How does an antibody hold a surface where charged, small polar and aromatic side chains lie side by side? Burying a polar group costs it its water, so it usually needs a new partner, while an aromatic ring offers a face to pack against. A patch of helices and loops on a DUF4375 domain-containing protein from Bacillales poses both problems at once. The structures and outcomes described here are all computed predictions, and none has been measured.

The target sequence is: MALVTMKQAEFDALSDERLGWACVESTLLGIRGKDAAAKTQVIANLNRSQQALCMFRVFYDHAKNSASEYYSWVAYLLQMPGYWAGVVGGLRFFDDQSMMQLLEETKQIIEERNSRLHIQMEAASFKDLEEDNELSHAVNRLYERFQEMVPASLKRISSFIRTNHQDFVVLEK

The starting binder is an antibody Fv with heavy and light variable domains: VH: QITLKESGPTLVKPTQTLTLTCTFSGFDLYLPELQVSWIRQPPGKALEWLASIDFPDRKYYNPSLKSRLTVTKDTSKNQVVLTMTNMDPVDTATYYCARMYLSKDIYWGQGTLVTVSS VL: DIQMTQSPSSLSTSVGDRVTITCRASQDVRKYLAWYQQKPGKAPKLLIYDAKNLFSGVASRFSGSGSGTDFTFTISSLQPEDVATYFCQQNYTREWTFGQGTKLEIK

This is the structural model for those sequences.
Amino acid sequence: MALVTMKQAEFDALSDERLGWACVESTLLGIRGKDAAAKTQVIANLNRSQQALCMFRVFYDHAKNSASEYYSWVAYLLQMPGYWAGVVGGLRFFDDQSMMQLLEETKQIIEERNSRLHIQMEAASFKDLEEDNELSHAVNRLYERFQEMVPASLKRISSFIRTNHQDFVVLEK
Amino acid sequence: QITLKESGPTLVKPTQTLTLTCTFSGFDLYLPELQVSWIRQPPGKALEWLASIDFPDRKYYNPSLKSRLTVTKDTSKNQVVLTMTNMDPVDTATYYCARMYLSKDIYWGQGTLVTVSS
Amino acid sequence: DIQMTQSPSSLSTSVGDRVTITCRASQDVRKYLAWYQQKPGKAPKLLIYDAKNLFSGVASRFSGSGSGTDFTFTISSLQPEDVATYFCQQNYTREWTFGQGTKLEIK
Repeated sequence: MALVTMKQAEFDALSDERLGWACVESTLLGIRGKDAAAKTQVIANLNRSQQALCMFRVFYDHAKNSASEYYSWVAYLLQMPGYWAGVVGGLRFFDDQSMMQLLEETKQIIEERNSRLHIQMEAASFKDLEEDNELSHAVNRLYERFQEMVPASLKRISSFIRTNHQDFVVLEK
Repeated sequence: QITLKESGPTLVKPTQTLTLTCTFSGFDLYLPELQVSWIRQPPGKALEWLASIDFPDRKYYNPSLKSRLTVTKDTSKNQVVLTMTNMDPVDTATYYCARMYLSKDIYWGQGTLVTVSS
Repeated sequence: DIQMTQSPSSLSTSVGDRVTITCRASQDVRKYLAWYQQKPGKAPKLLIYDAKNLFSGVASRFSGSGSGTDFTFTISSLQPEDVATYFCQQNYTREWTFGQGTKLEIK
């Protein structure tokens, strides 16, 4: 499958966050807006390292901006069993135990609340955080932990990329 | 800079189907809690909501018009499309698309006047 | 179906005066109410979101208050460029509904 072409100087200079994105940007932008079958086919054609990184970025880039987006995006992923499994699988590939545990805790809190209140996961909205103070407090604490963990998660991924660059990039002078 | 632009015919005959396209610029459509809505305003009258589509592609329609409306999106083209069947002269209005991210970043297109007449 | 009742329907007042427009929802919409300004031939322009928050680039003479079912929009000191029609809108549900509008004129 096609690897991203990148100059050595750029590769060496990119931050942890930007390096990860640069490696998958063309793939993720290329599948944006396509149906689930088309997205699955493109991802399936990637090598394992690329798949793991793509799934992490699908989670991270949507969840990072606020507690509301973290909640809404995790609730969305839970409606999509293949996507959830892919995100967890990506975290496992990078041996990111802390983020895996955080996602599992988030899942449990949402599912237990929805079961208790007889709410379908498809009804999830950021407005749930306005209407349910207990949920809001729990999600805000989970999001604060997410923010604290992110630097380590990004560093783990960038270190993997730098020691396994042949899985992600073709380097030029 | 976020922009929205409505495109489609400005003149439609009674009974025909109207198809309008809203094209976004300056951001991507595939965001959690993003909603795109179609609204119309007959000359000199109040705004009337027609339809909405959200991430992940749930669709909502004005109950009085539901049988005539279809909304779809193509996030790869940054487009949302409204189809309204069986047009009548009373449907003459300026048609707007608007996008809302969460409840706060609300942007409207310039609108397009659609005249329905023989 | 959440109905939005806006008053007054029209208002004529002087530059420098305080302007107050009210909006009542038929059901609790929490904070999810927006206020718009619309000038003839133009699209609505967002002024206030979530009942009280000024949208980016909007002059500080505009303000909003309220929650639940009763909402108020205020122009602290009317300026000539504020001549327009003003609308409230609930976005608590995905089925948006709008007030009928208030046409504001200067004497």

Numbering runs sequentially along each chain. Binder residues are marked heavy or light, and all others belong to the target. Each mutant is compared with the parent sequence, meaning the best design so far.

Q: What happens when heavy Arg58, in CDR-H2, changes to Gln?

A: The modelled interaction gets weaker, so arginine stays. In the parent sequence it forms a hydrogen bond to the backbone of target Glu122. Glutamine can also donate hydrogen bonds, but it is shorter and uncharged. It may fail to reach, though the mutant cannot be placed reliably enough to tell.

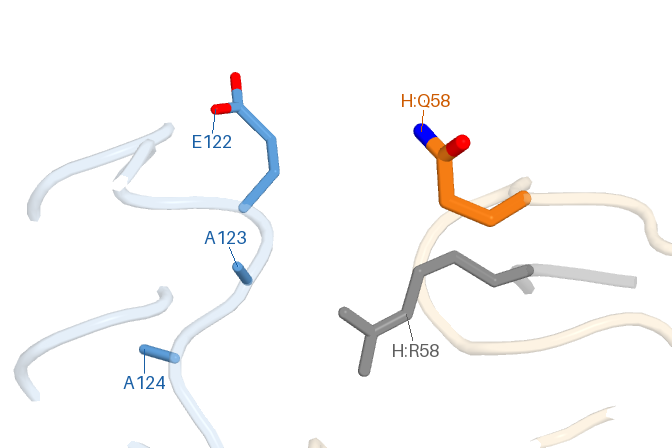
Heavy Arg58 to Gln, with the old side chain in gray, the new one in orange, and target Glu122, Ala123 and Ala124 in blue. Here and below, any dashes link polar atoms that lie close in one sampled model; the description keeps to bonds found in a majority of the models.

Q: How does heavy Ser103 to Val, in CDR-H3, fare?

A: It is strongly disfavored by the calculation and is dropped. The serine rests against target Phe126, which might seem a natural partner for valine. With no dependable structure for the mutant, we can only infer that a branched, nonpolar side chain crowds this spot or disturbs the loop.

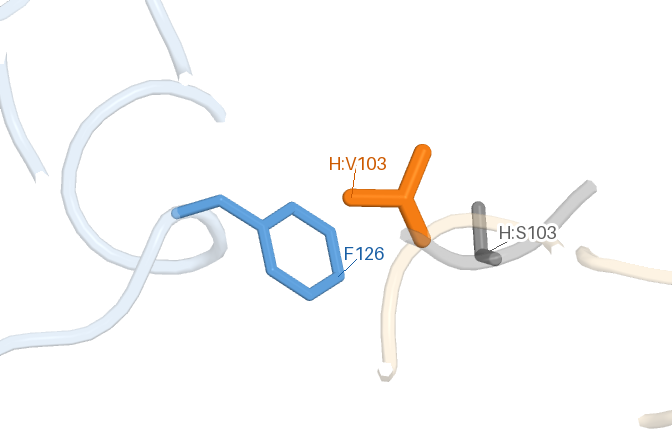
Heavy Ser103 to Val, beside target Phe126.

Q: What does heavy Tyr30 to Gln do in CDR-H1?

A: This mutant is expected to be a weaker binder, and tyrosine is retained. Its ring lies against target Arg32 and His62, both of which have flat groups suited to aromatic packing. Glutamine probably offers them too little surface, although its own contacts are uncertain.

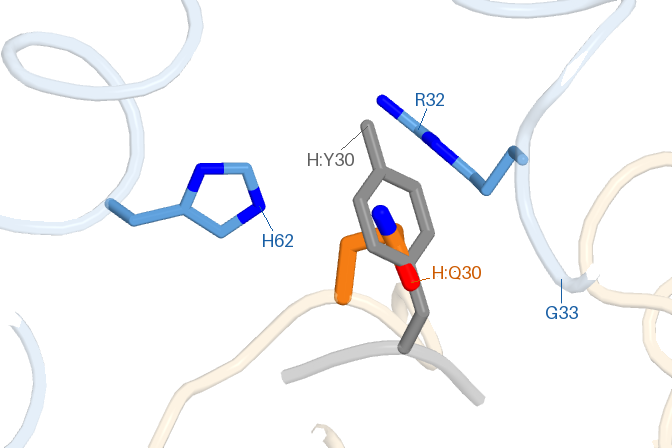
Heavy Tyr30 to Gln, with target Arg32, Gly33 and His62.

Q: In the same loop, what follows from heavy Glu33 to Phe?

A: The modelled interaction gets much weaker, and the parent sequence stands. The glutamate fits against target Ser72, Ser125 and Phe126, with hydrogen bonds to Ser72 and the backbone of Phe126. A phenyl ring cannot make those bonds. That is a plausible cause, but the mutant yields no trustworthy arrangement to confirm it.

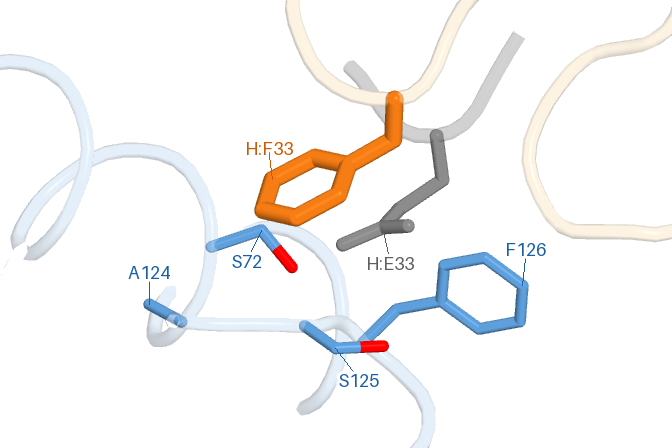
Heavy Glu33 to Phe, among target Ser72, Ala124, Ser125 and Phe126.

Q: And light Asn91 to Tyr, in CDR-L3?

A: The calculation disfavors it, so asparagine remains. This residue bonds to target Lys127 through its own backbone, which tyrosine also has, so the contact alone does not explain the result. The larger side chain might displace the loop, but the mutant's geometry is unresolved.

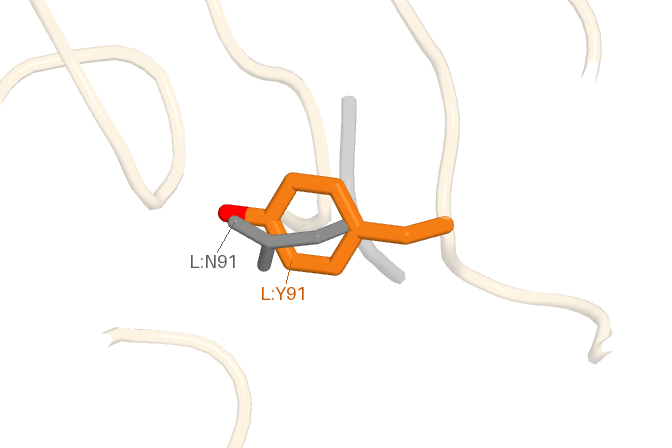
Light Asn91 to Tyr, with no target residue near enough to be drawn.

Q: What if a side chain is removed, as in heavy Glu33 to Gly?

A: The mutant is expected to be a far weaker binder and is set aside. How it would sit is unclear, but glycine has nothing to extend toward target Ser72 or the Phe126 backbone. Since both a large ring and an absent side chain fare badly, the loss of the carboxylate is a likelier common cause than crowding.

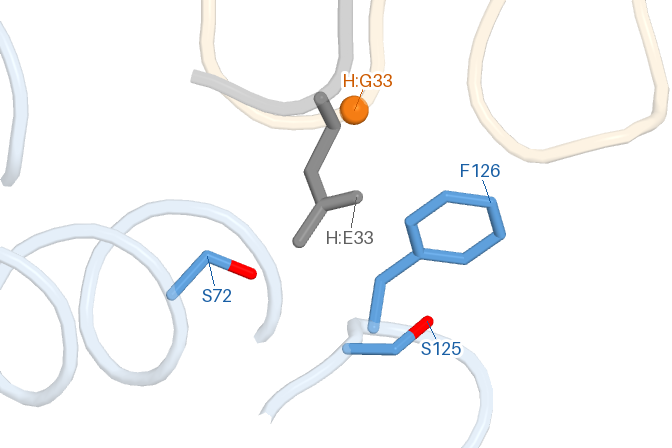
Heavy Glu33 to Gly, with target Ser72, Ser125 and Phe126.

Q: What comes of heavy Leu102 to Lys, in CDR-H3?

A: The modelled interaction gets stronger, and this mutant becomes the parent sequence. Leucine packs against target Phe126. Lysine keeps that contact and adds a hydrogen bond to Ser68, so a hydrocarbon stem with a polar tip seems to suit this mixed surface.

The binder also shifts on the target. Heavy Leu31 and heavy Pro32 now meet Glu69, and heavy Phe55 moves from Tyr76 to His62. Heavy Asp28 stops packing against Arg32, and heavy Thr75 loses its hydrogen bond to the Gly33 backbone. Some of the gain may come from this rearrangement.

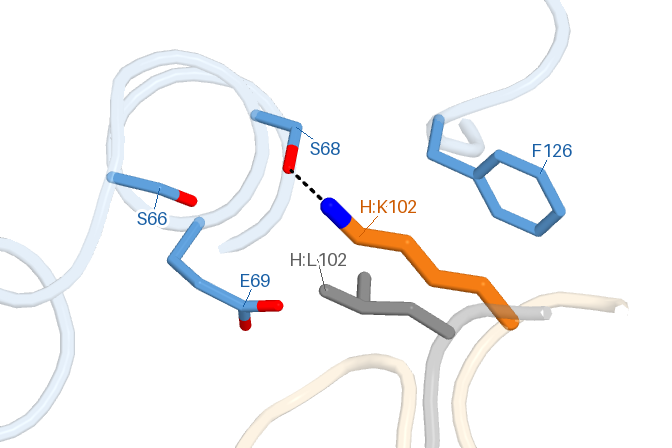
Heavy Leu102 to Lys, with target Ser66, Ser68, Glu69 and Phe126.

Q: With heavy Lys102 in place, how does heavy Glu33 to Gly behave?

A: Again it is strongly disfavored by the calculation, and glutamate stays. The hydrogen bonds to target Ser72 and the Phe126 backbone persist in the shifted parent sequence, and glycine presumably forfeits them as before. The mutant itself cannot be positioned with confidence.

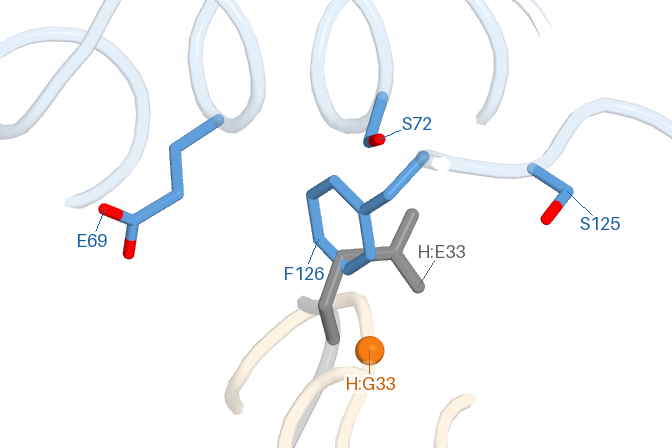
Heavy Glu33 to Gly, with target Glu69, Ser72, Ser125 and Phe126.

Q: What about its CDR-H1 neighbor, heavy Pro32 to Ala?

A: This mutant is expected to be a much stronger binder, and the mutation joins heavy Lys102 in the parent sequence. Proline packs against target Glu69 and Trp73. Alanine gives up that packing, but its backbone forms a hydrogen bond to Glu69, as does the backbone of heavy Glu33.

Proline has no amide hydrogen to donate, and its ring restricts the chain. Replacing it probably both supplies a donor and lets the loop turn its backbone toward the target's carboxylate.

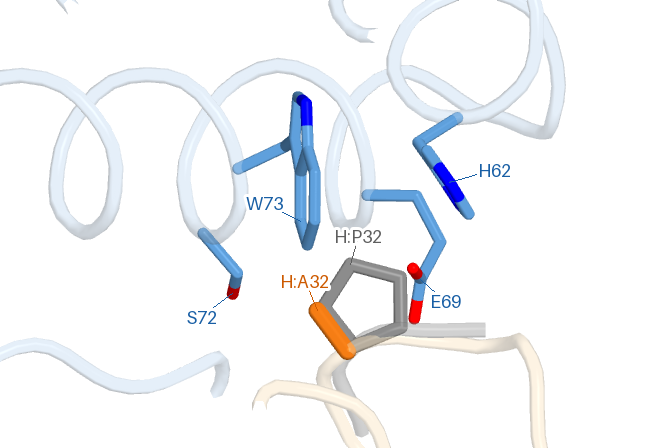
Heavy Pro32 to Ala, with target His62, Glu69, Ser72 and Trp73.

Q: What does a charge reversal in CDR-H2, heavy Asp57 to Arg, bring?

A: The modelled interaction gets weaker, so aspartate is kept. It only grazes target Gly33 and Asp35, whereas arginine lies against Gly33, Lys34 and Asp35 and bonds to the Gly33 backbone. Light Arg94 also gains a hydrogen bond to the Ala124 backbone. These added contacts do not explain the decline. Perhaps ordering a long side chain beside the positive Lys34 costs more than it returns.

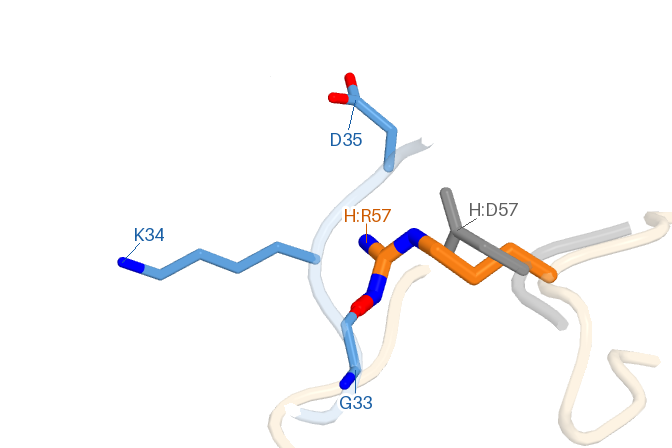
Heavy Asp57 to Arg, beside target Gly33, Lys34 and Asp35.

Q: Back in CDR-H3, how does heavy Lys102 to Ser compare?

A: It is heavily disfavored by the calculation, and lysine stays. Serine loses the hydrogen bond to target Ser68 and scarcely reaches Phe126. Heavy Glu33 switches its bond from Ser72 to Ser68, heavy Leu31 leaves Asn65 and Glu69, and heavy Phe55 regains Tyr76. Taken with leucine, this suggests that the position needs both length and a polar end.

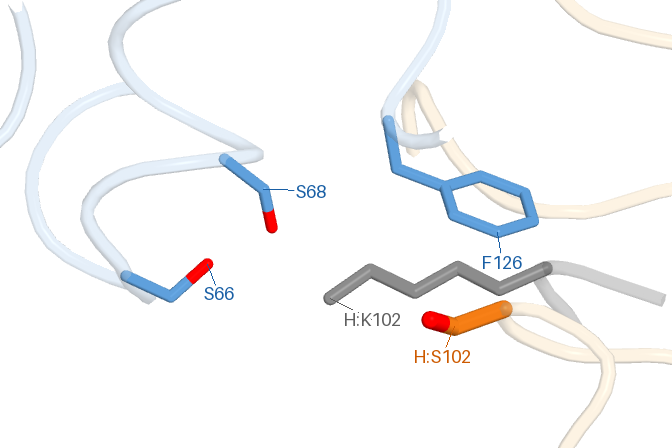
Heavy Lys102 to Ser, with target Ser66, Ser68 and Phe126.

Q: What is the effect of heavy Glu33 to Met?

A: A far weaker binder is expected, so the parent sequence is unchanged. Methionine packs against target Ser68, Glu69 and Phe126, but the hydrogen bonds made at this position disappear. Heavy Ala32 also loses its backbone bond to Glu69, and heavy Leu31 parts from Asn65 and Glu69, while heavy Phe55 picks up Ser72. Even a flexible side chain of similar length apparently cannot replace the carboxylate, in line with phenylalanine and glycine.

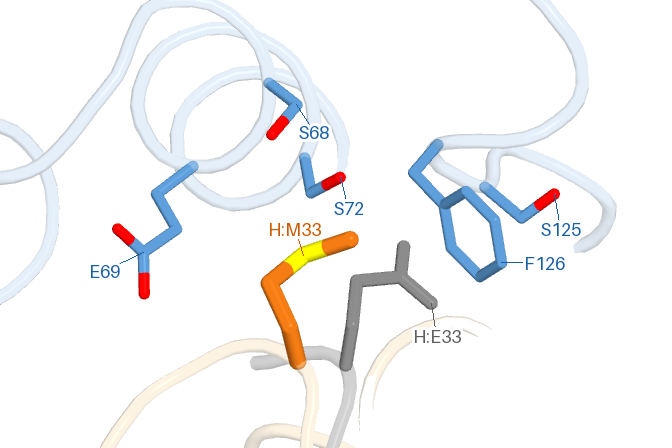
Heavy Glu33 to Met, among target Ser68, Glu69, Ser72, Ser125 and Phe126.

Q: In CDR-L1, where does light Tyr32 to Lys lead?

A: The modelled interaction gets much weaker, and tyrosine remains. It lies against target Lys127 and forms hydrogen bonds to Glu130 and Glu131. Lysine trades these for a salt bridge to Glu130, and the binder shifts. Heavy Glu33 bonds to Ser66 and Ser68 instead of Ser72, heavy Tyr30 loses its backbone bond to His62, and heavy Leu31 leaves Asn65. The tyrosine may help align the whole interface in a way that a charge pair does not.

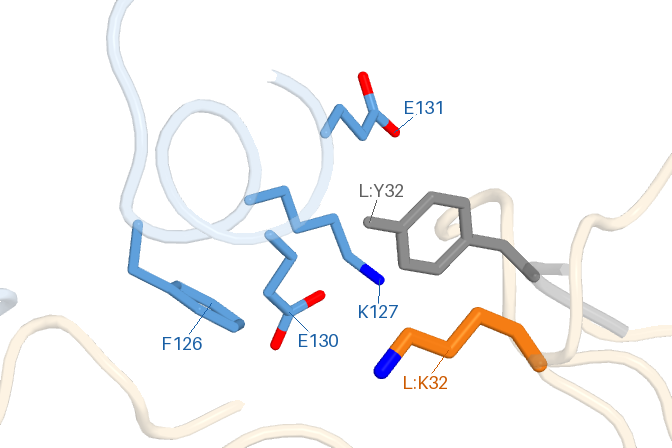
Light Tyr32 to Lys, with target Phe126, Lys127, Glu130 and Glu131.

Q: How does heavy Pro56 to Ser, in CDR-H2, turn out?

A: It is disfavored by the calculation and is not kept. Proline packs against target Tyr76 and bonds to it through its backbone, while serine keeps only the packing. Heavy Ala32 gains packing against Glu69, but heavy Glu33 loses its backbone bond there, heavy Leu31 leaves Asn65, and heavy Phe55 leaves His62. Here proline's stiffness probably holds a useful loop shape.

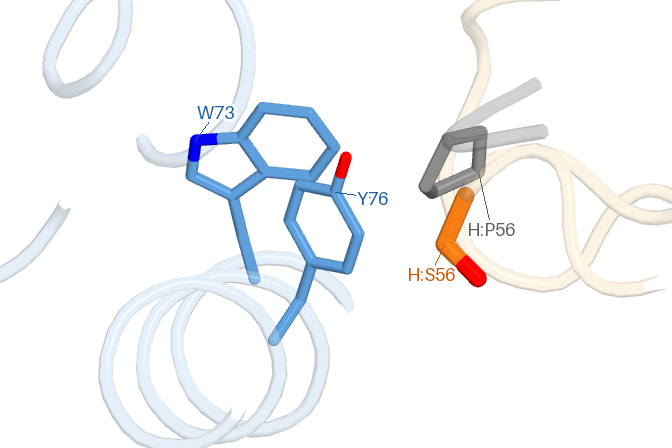
Heavy Pro56 to Ser, with target Trp73 and Tyr76.

The best design overall carries heavy Leu102 to Lys and heavy Pro32 to Ala. It is expected to be a much stronger binder than the start, although its interface is predicted with only moderate confidence.

Its sequence is: VH: QITLKESGPTLVKPTQTLTLTCTFSGFDLYLAELQVSWIRQPPGKALEWLASIDFPDRKYYNPSLKSRLTVTKDTSKNQVVLTMTNMDPVDTATYYCARMYKSKDIYWGQGTLVTVSS VL: DIQMTQSPSSLSTSVGDRVTITCRASQDVRKYLAWYQQKPGKAPKLLIYDAKNLFSGVASRFSGSGSGTDFTFTISSLQPEDVATYFCQQNYTREWTFGQGTKLEIK

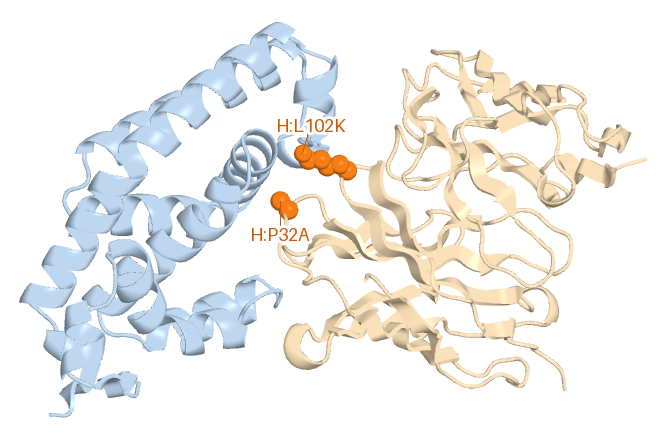
The whole final complex, with the target in pale blue, the binder in pale orange, and the side chains of heavy Ala32 and heavy Lys102 as orange spheres.

What, then, does this target want from a binder? The predictions favor a carboxylate at heavy Glu33, bonded to target Ser72 and the Phe126 backbone, next to a small residue such as heavy Ala32 whose backbone can donate to Glu69. In CDR-H3 they favor the long, polar-tipped heavy Lys102, which spans Phe126 and Ser68, beside the small heavy Ser103.

Around this center they favor aromatic rings, with heavy Tyr30 against Arg32 and His62, and light Tyr32 against Lys127 while bonding to Glu130 and Glu131. Heavy Pro56, heavy Asp57, heavy Arg58 and light Asn91 are each preferred to the one alternative tried.

The predictions argue against removing the carboxylate of heavy Glu33, cutting heavy Lys102 down to serine, or trading those tyrosines for flexible polar chains. They also suggest judging each proline by its setting, and never taking extra contacts or a new salt bridge as sufficient evidence of a better design.